Interviewer: We start from a 63-residue minibinder against a DUF5343 domain-containing protein from Slackia.

Starting design: MRGLRALIAAAFRVLRELPREEYERLKAEMRRLLDSGDEEEFRRFFDRAWRAYMRARRRRRRR

Target: MNSSCNFFLSEKIALAACRAINKNPEVPLEKENLVKLQHGNISKENAQKNINTLKKLGILDETGLPTDLGRNWANEITRKDATAIIVQTSFPSGTIQASSLPSNDFVAWIAKNANTTKSVAEKSVTTFRILMRICEPETPKKESCRHRSPQKKSTFSEMSDQCVMRVPITANEEQIRTIAKTALELNIPVEFF

Here is the predicted structure of the unmutated complex.
């Protein structure tokens, strides 16, 4: 029941899943598909672990069917935006910032903040790094990761970039809804910890 | 599996990146949906917000 960052994903499988989802976005993705795509170079057991991880990340639903988020993750144009959502909903708050730590410290940080073992955290850090690595923009025509030049945010939403309402992950649904309404009134984003 | 908590968090990330007009419209809609707490309606709202976000990104790229 406690789904504390227990992920197992390899880069080759992640990319194969992206291709499979793009090709057949309304067909369930199963371990047999991954084994076939890898020409038998992955065991059925490891393929199943990867499928399970894609489900935990919200890329696939419980039946293996790609979700809307998963289809956007598979599409290299939208992958970076989808990955931001996946990380926010599947990893502890602050994981992106913590990823700047040396590897041993990052693993310890994940283990602490996801309330899991060091061994599980190591695999989850590997999964996190794969997710971040493959979400770099595809740029066949342009060399830069098209980070648009910082633009004044005055033409965008008025949501604060200085303040945040931090909500415990243990807050009940009524508390969360009340806090979210208040945050909207104040134009302040909500984060869960 | 997504719950209302995750949808709310994701919605805040999407809303902060929208043009002001779309932000105000979707903010009002989100506020109403938070009153009911209906997860399915919130998921449909998030899909609309996500599409607005993607439209806004395409417009910025052309400039």
């Amino acid at each position: 029941m406690n789904s504390s960052c227990n992920f197992f994903l390899s880069e080759k499988i992640a990319l194969a899943a992206c291709r499979a989802i793009n090709k057949n976005p309304e067909v369930p993705l199963e371990k047999e598909n991954l084994v076939k795509l890898q020409h038998g170079n992955i065991s059925k057991e490891n393929a199943q672990k990867n499928i399970n991880t894609l489900k935990k990340l919200g890329i696939l639903d419980e039946t293996g069917l790609p979700t809307d988020l998963g289809r956007n993750w598979a599409n290299e144009i939208t992958r970076k935006d989808a990955t931001a959502i996946i990380v926010q909903t599947s990893f502890p708050s602050g994981t992106i910032q913590a990823s700047s730590l040396p590897s041993n410290d990052f693993v310890a940080w994940i283990a602490k903040n996801a309330n899991t073992t060091k061994s599980v955290a190591e695999k989850s850090v590997t999964t996190f790094r794969i997710l971040m690595r493959i979400c770099e923009p595809e740029t066949p025509k342009k060399e830069s990761c098209r980070h648009r030049s910082p633009q004044k945010k005055s033409t965008f939403s008025e949501m604060s970039d200085q303040c945040v309402m931090r909500v415990p992950i243990t807050a009940n649904e009524e508390q969360i809804r009340t806090i979210a309404k208040t945050a909207l009134e104040l134009n302040i984003p909500v984060e869960f910890f | 599996m997504r719950g209302l908590r995750a949808l709310i968090a994701a919605a805040f990330r999407v809303l902060r990146e929208l043009p002001r007009e779309e932000y105000e419209r979707l903010k009002a809609e989100m506020r109403r949906l938070l009153d009911s707490g209906d997860e399915e309606e919130f998921r449909r709202f998030f899909d609309r917000a996500w599409r607005a976000y993607m439209r806004a990104r395409r417009r910025r790229r052309r400039r």

How does the binder sit?

Designer: All the structures and outcomes here are computed predictions, with nothing measured in a laboratory. The binder's first helix lies against hydrophobic target residues, including Ile176, Leu184 and Phe192. Its second follows the target's Arg177 to Asn187, and its third reaches the target surface around Asp81.

Interviewer: What happens with the binder swaps p.Phe12Leu, p.Leu18Ala and p.Ser36Arg?

Designer: Phe12, in the first helix, covers the target's Met159, Ala180, Ala183, Leu184, Pro189 and Val190. In the loops, Leu18 shares a backbone hydrogen bond with target Ser157, and Ser36 grazes target Arg177. The predicted effect is neutral, so the starting design remains our baseline. The pose shifts, Leu12 keeps target Ala183, Leu184 and Val190, and Ala18 has no steady partner. A smaller hydrophobic residue seems sufficient at position 12.

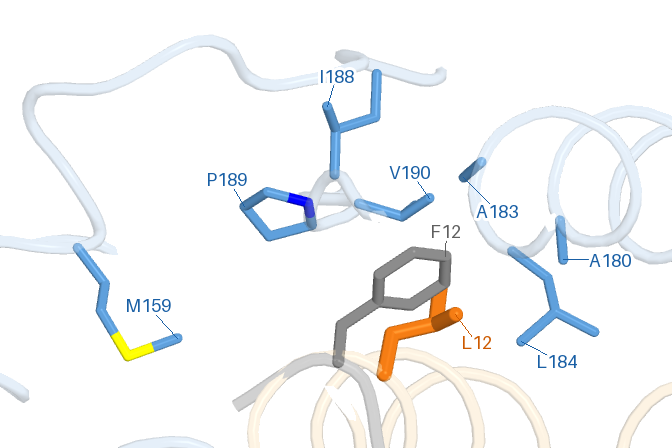
The swap p.Phe12Leu, with the old side chain gray, the new one orange, and target residues including Ala183, Leu184 and Val190 blue. Dashes in these pictures mark polar contacts in a single prediction; the text counts only contacts that most of the models share.

Interviewer: And p.Met1Asn, p.Met30Tyr and p.Leu34Trp?

Designer: Met1 brushes target Lys55. In the second helix, Met30 rests on target Leu184, and Leu34 on target Arg177, Ala180 and Lys181. This mutant underperforms in silico. It has no reliable placement, so crowding by the larger rings is only a guess.

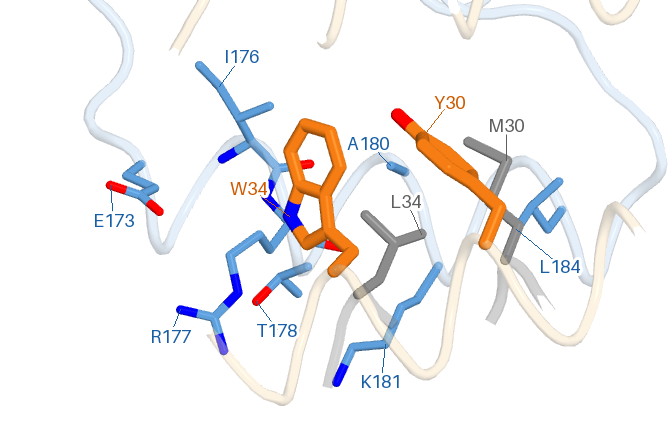
The swaps p.Leu34Trp and p.Met30Tyr, overlaid on the earlier pose near target Arg177, Ala180 and Leu184.

Interviewer: What about p.Arg13Ser with p.Glu17Trp?

Designer: Both are in the first helix. Arg13 touches target Ile85 and hydrogen-bonds to Gln88, while Glu17 skims target Phe156 and Ser157. The modelled interface holds level, and the baseline stays. Ser13 makes no lasting contact and Trp17 remains peripheral, suggesting that this pose depends little on either position.

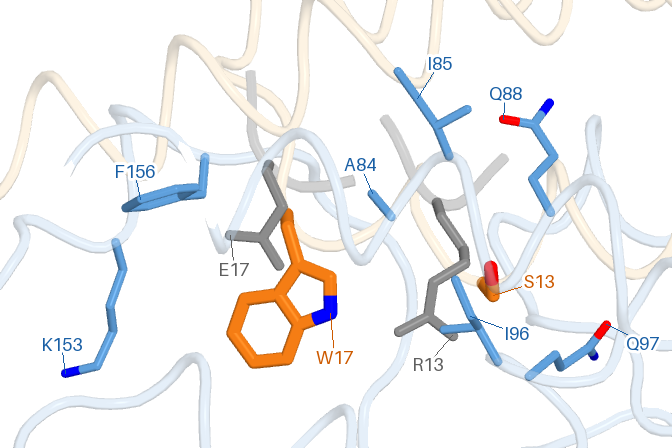
The swaps p.Glu17Trp and p.Arg13Ser, with target Ile85, Gln88 and Phe156.

Interviewer: How do p.Ala6Leu, p.Met30Leu and p.Arg31Lys fare?

Designer: First-helix Ala6 sits against target Thr89. Met30 meets target Leu184, and neighbouring Arg31 forms a salt bridge with target Glu185. The mutant is expected to be a weaker binder. Its pose is uncertain; extra bulk at position 6 or shorter reach at 31 might contribute.

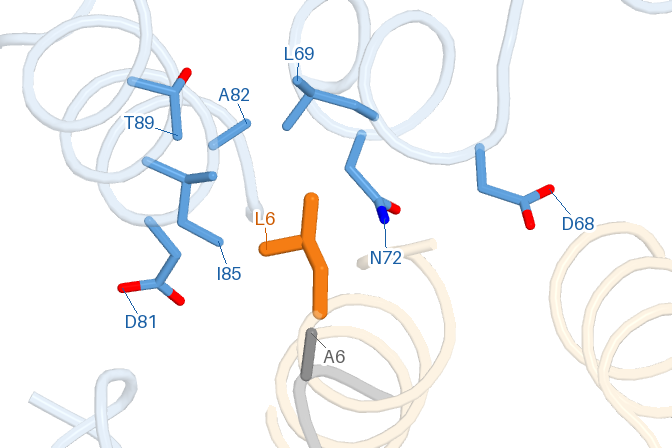
The swap p.Ala6Leu, with target Leu69, Ile85 and Thr89.

Interviewer: And p.Arg13Thr, p.Arg16Val and p.Met30Phe?

Designer: Arg13 contacts target Ile85 and Gln88, and Met30 target Leu184. First-helix Arg16 lies on target Met159 and hydrogen-bonds with Ser157 and Ser160. The predicted effect is negative. No dependable pose emerges, though threonine and valine branch close to the backbone and could destabilize the helix.

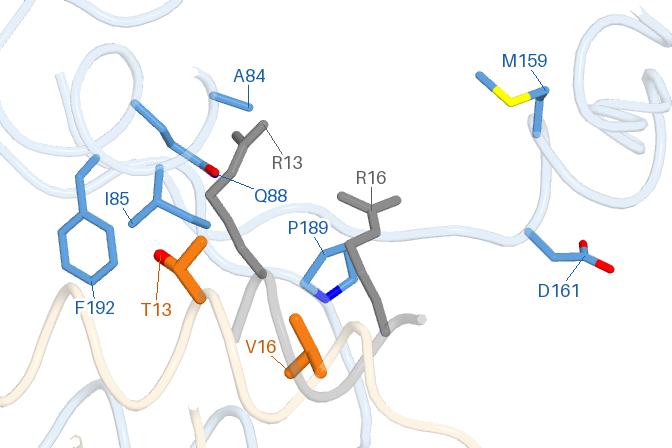
The swaps p.Arg16Val and p.Arg13Thr, with target Ile85, Gln88 and Met159.

Interviewer: What comes of p.Lys27Ile with p.Asp35Trp?

Designer: In the second helix, Lys27 hydrogen-bonds to the target's Asn187 and Leu184 backbone, and Asp35 pairs with target Lys181. The mutant is inferior by the score. Its contacts are unresolved, but neither new side chain carries a charge, which probably suits this polar edge poorly.

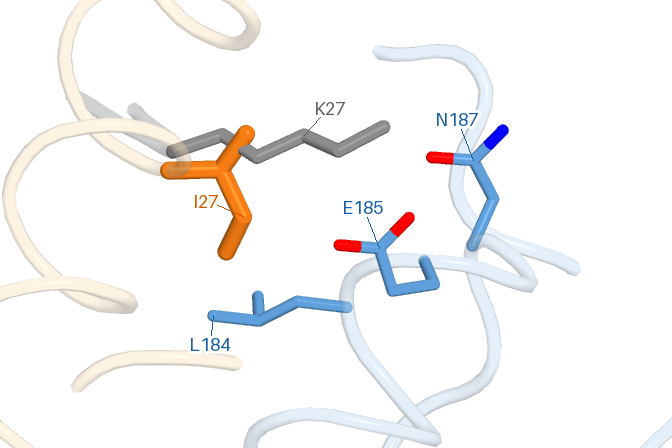
The swap p.Lys27Ile, overlaid on the earlier pose near target Leu184, Glu185 and Asn187.

Interviewer: And p.Ser36Gly, p.Trp50Met and p.Tyr53Lys?

Designer: Ser36 hardly reaches target Arg177. In the third helix, Trp50 covers target Asn72, Asp81, Ala82 and Ile85, and Tyr53 grazes Asp81. The mutant roughly ties in silico and is not kept. In a shifted pose, Met50 touches target Asn72, Thr78 and Asp81, and Lys53 forms a salt bridge with Asp81. The large ring appears dispensable, at least in this combination.

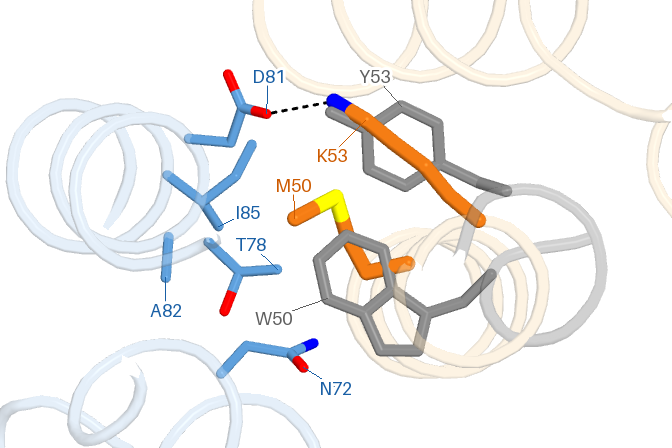
The swaps p.Trp50Met and p.Tyr53Lys, with target Asn72, Thr78 and Asp81.

Interviewer: What about p.Ala9Val with p.Asp35Glu?

Designer: First-helix Ala9 lies against target Phe192, and Asp35 pairs with target Lys181. The modelled interface deteriorates. There is no trustworthy pose, but both swaps add size while preserving chemistry, so one or both sites may be sensitive to fit.

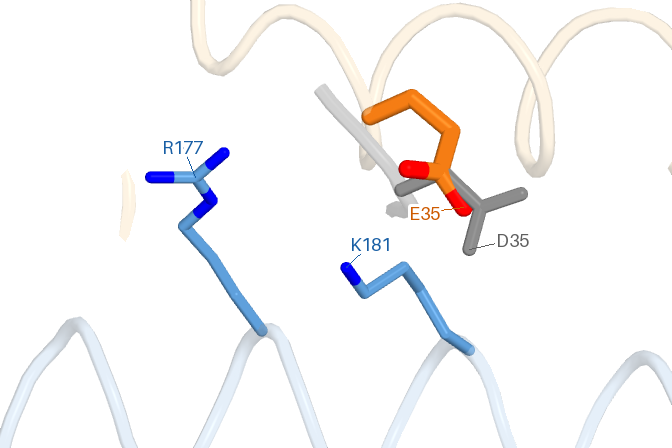
The swap p.Asp35Glu, with target Arg177 and Lys181.

Interviewer: How do p.Arg5Met, p.Phe12Leu and p.Trp50Met fare?

Designer: First-helix Arg5 lies among target Ile169, Ile176 and Phe192, hydrogen-bonding to the backbone of Ile169 and Ala171. Phe12 covers the patch around target Leu184, and Trp50 the one around Asp81. The modelled interface improves greatly, and this mutant becomes the baseline.

The pose shifts. Met5 keeps the hydrophobic neighbours without the hydrogen bonds, Leu12 touches target Ala183, Leu184 and Val190, and Met50 moves to target Ile77. The binder's Met1 gains target Asn172, Glu173 and Ile176. An uncharged chain plausibly suits the greasy site at position 5. The other swaps each appeared in neutral mutants, which points toward Met5, but they may all act together.

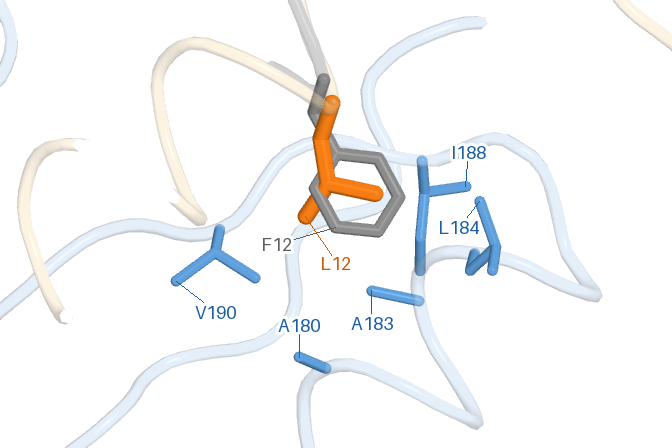
The swap p.Phe12Leu, with the old binder overlaid on the new pose near target Ala183, Leu184 and Val190.

Interviewer: From that baseline, what about p.Leu7Tyr with p.Arg58Glu?

Designer: First-helix Leu7 touches target Asn72, while third-helix Arg58 has no regular partner. The predicted effect is strongly negative. The binder shifts, Tyr7 meets target Leu101, and binder Arg2 loses target Ile85 and Thr89. Glu58 stays unengaged. The ring may favor a poorer placement, although the charge reversal could also matter.

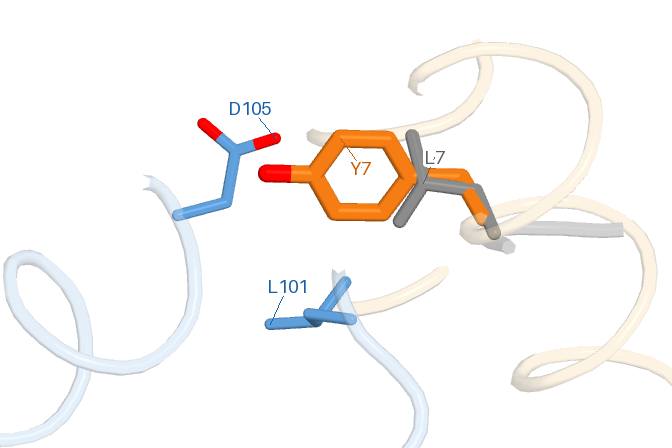
The swap p.Leu7Tyr, with the old binder overlaid on the new pose near target Leu101 and Asp105.

Interviewer: And p.Asp47Phe with p.Arg48Lys?

Designer: Neither third-helix residue consistently touches the target in the baseline. The mutant is superior by the score, and both swaps are carried forward. Phe47 and Lys48 also lack steady partners, so direct contacts don't explain the gain. Elsewhere, binder Arg2 gains a hydrogen bond to target Thr89 and Met5 reaches target Ile85, while Leu12 loses target Ala183 and Val190. Removing a negative charge might help, since Asp47 lies near target Asp68 in the starting pose.

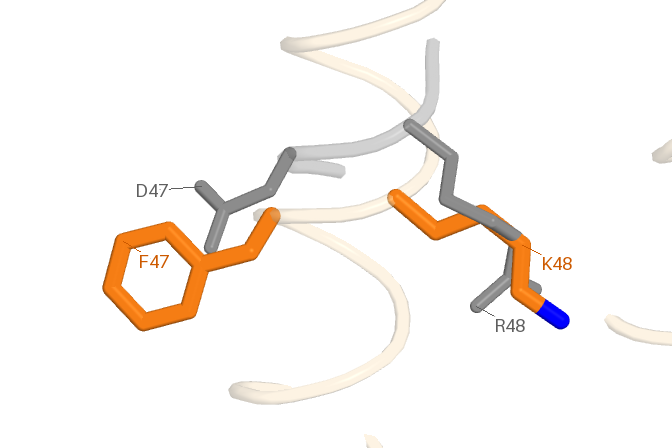
The swaps p.Asp47Phe and p.Arg48Lys, with no target residue near enough to draw.

Interviewer: What comes of p.Arg2Leu with p.Met30Phe?

Designer: First-helix Arg2 lies along target Leu69, Ile85 and Thr89, hydrogen-bonding to Thr89 and the Leu57 backbone. Met30 still meets target Leu184. This mutant is expected to be a much weaker binder. It cannot be placed reliably. Leucine lacks arginine's hydrogen-bonding group, but Phe30 also appears in an earlier unfavorable mutant, so either could be responsible.

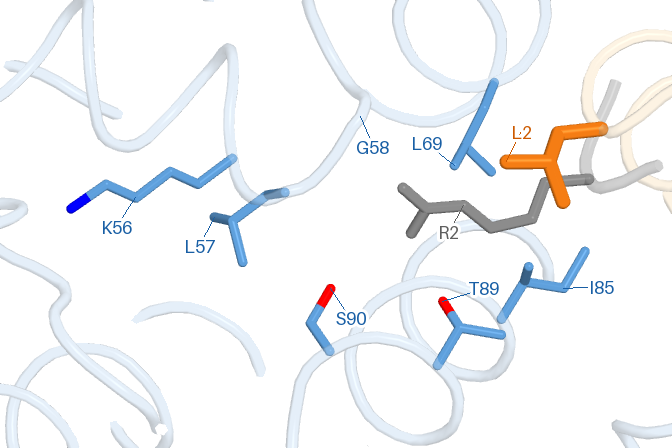
The swap p.Arg2Leu, overlaid on the earlier pose near target Leu57, Leu69 and Thr89.

Interviewer: And p.Met5Tyr, p.Leu12Val and p.Leu34Trp?

Designer: Met5 contacts target Ile85, Ile169 and Phe192; Leu12, target Ala180 and Leu184; and Leu34, target Arg177, Ala180 and Lys181. The mutant underperforms badly in silico. Without a clear pose, I can only infer that the rings are too bulky or valine too short.

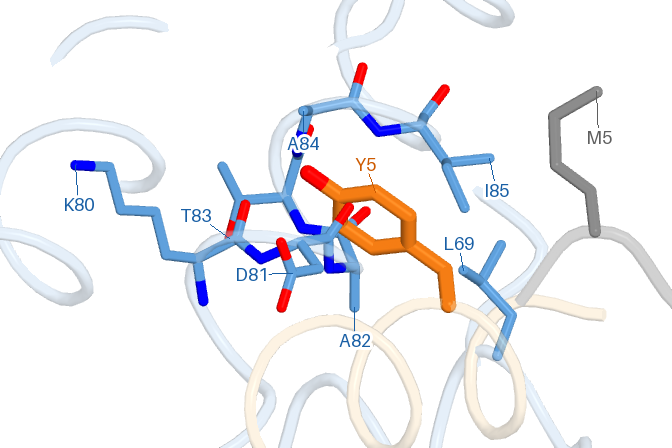
The swap p.Met5Tyr, overlaid on the earlier pose with target Leu69, Asp81 and Ile85.

Interviewer: What about p.Leu4Pro, p.Leu15Ala and p.Asp35Leu?

Designer: In the first helix, Leu4 rests on target Glu173 and Leu15 brushes target Leu184. Asp35 pairs with target Lys181. The modelled interface deteriorates sharply. The new contacts are uncertain, but proline may disrupt the helix, and leucine cannot keep the salt bridge.

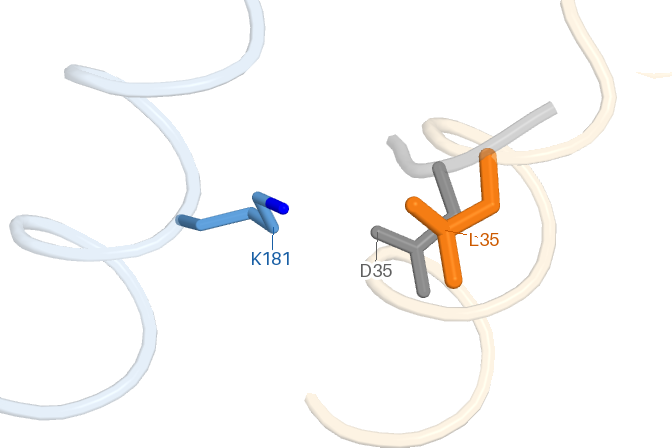
The swap p.Asp35Leu, overlaid on the earlier pose beside target Lys181.

Interviewer: And p.Leu4Phe with p.Ile8Arg?

Designer: Leu4 touches target Glu173, and Ile8, a helical turn along, touches target Ile176. The mutant is far inferior by the score. No convincing pose emerges; placing a charge against hydrophobic Ile176 is a plausible cost, though the added ring may contribute.

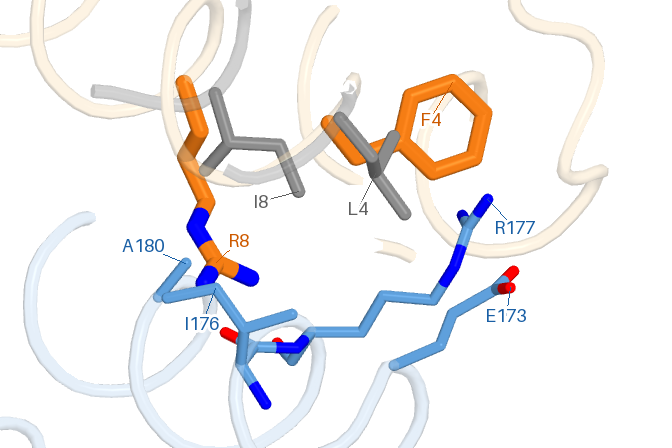
The swaps p.Ile8Arg and p.Leu4Phe, overlaid on the earlier pose near target Glu173, Ile176 and Arg177.

Interviewer: Which design comes out best overall?

Designer: The one carrying p.Arg5Met, p.Phe12Leu, p.Asp47Phe, p.Arg48Lys and p.Trp50Met. Its interface is confidently modelled, and it is expected to be a much stronger binder than the start.

Final design: MRGLMALIAAALRVLRELPREEYERLKAEMRRLLDSGDEEEFRRFFFKAMRAYMRARRRRRRR

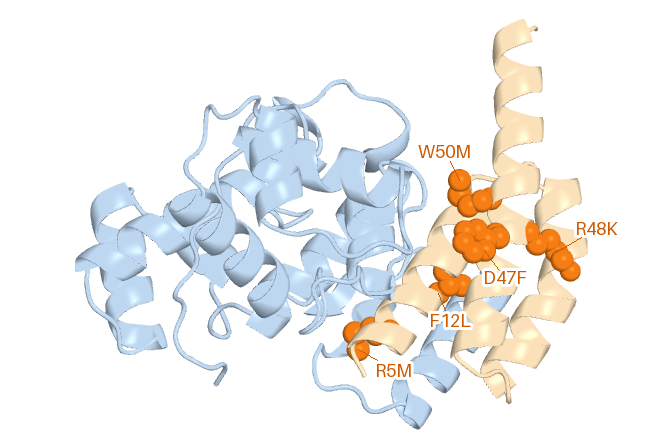
The whole final complex, with the target pale blue, the binder pale orange and side chains that differ from the start as orange spheres.

Interviewer: So what does this target want from a binder?

Designer: The predictions favor a first helix with modestly sized hydrophobic side chains: Met5 and Ala9 at target Phe192, Ile8 at target Ile176, and Leu12 at target Ala180 and Leu184. The binder's Met30 and Leu34 extend that surface, and its Met50 covers target Ile77.

Around this core they favor polar partners: binder Arg2 with target Leu57 and Thr89, Arg13 with target Asp81, Lys27 and Arg31 with target Glu185, and Asp35 with target Lys181.

They disfavor mutants that add aromatic bulk at binder positions 5, 7, 30 or 34, put proline at 4 or charge at 8, or replace Arg2, Met30 or Asp35. Because the swaps come in groups, each of those cautions remains an inference.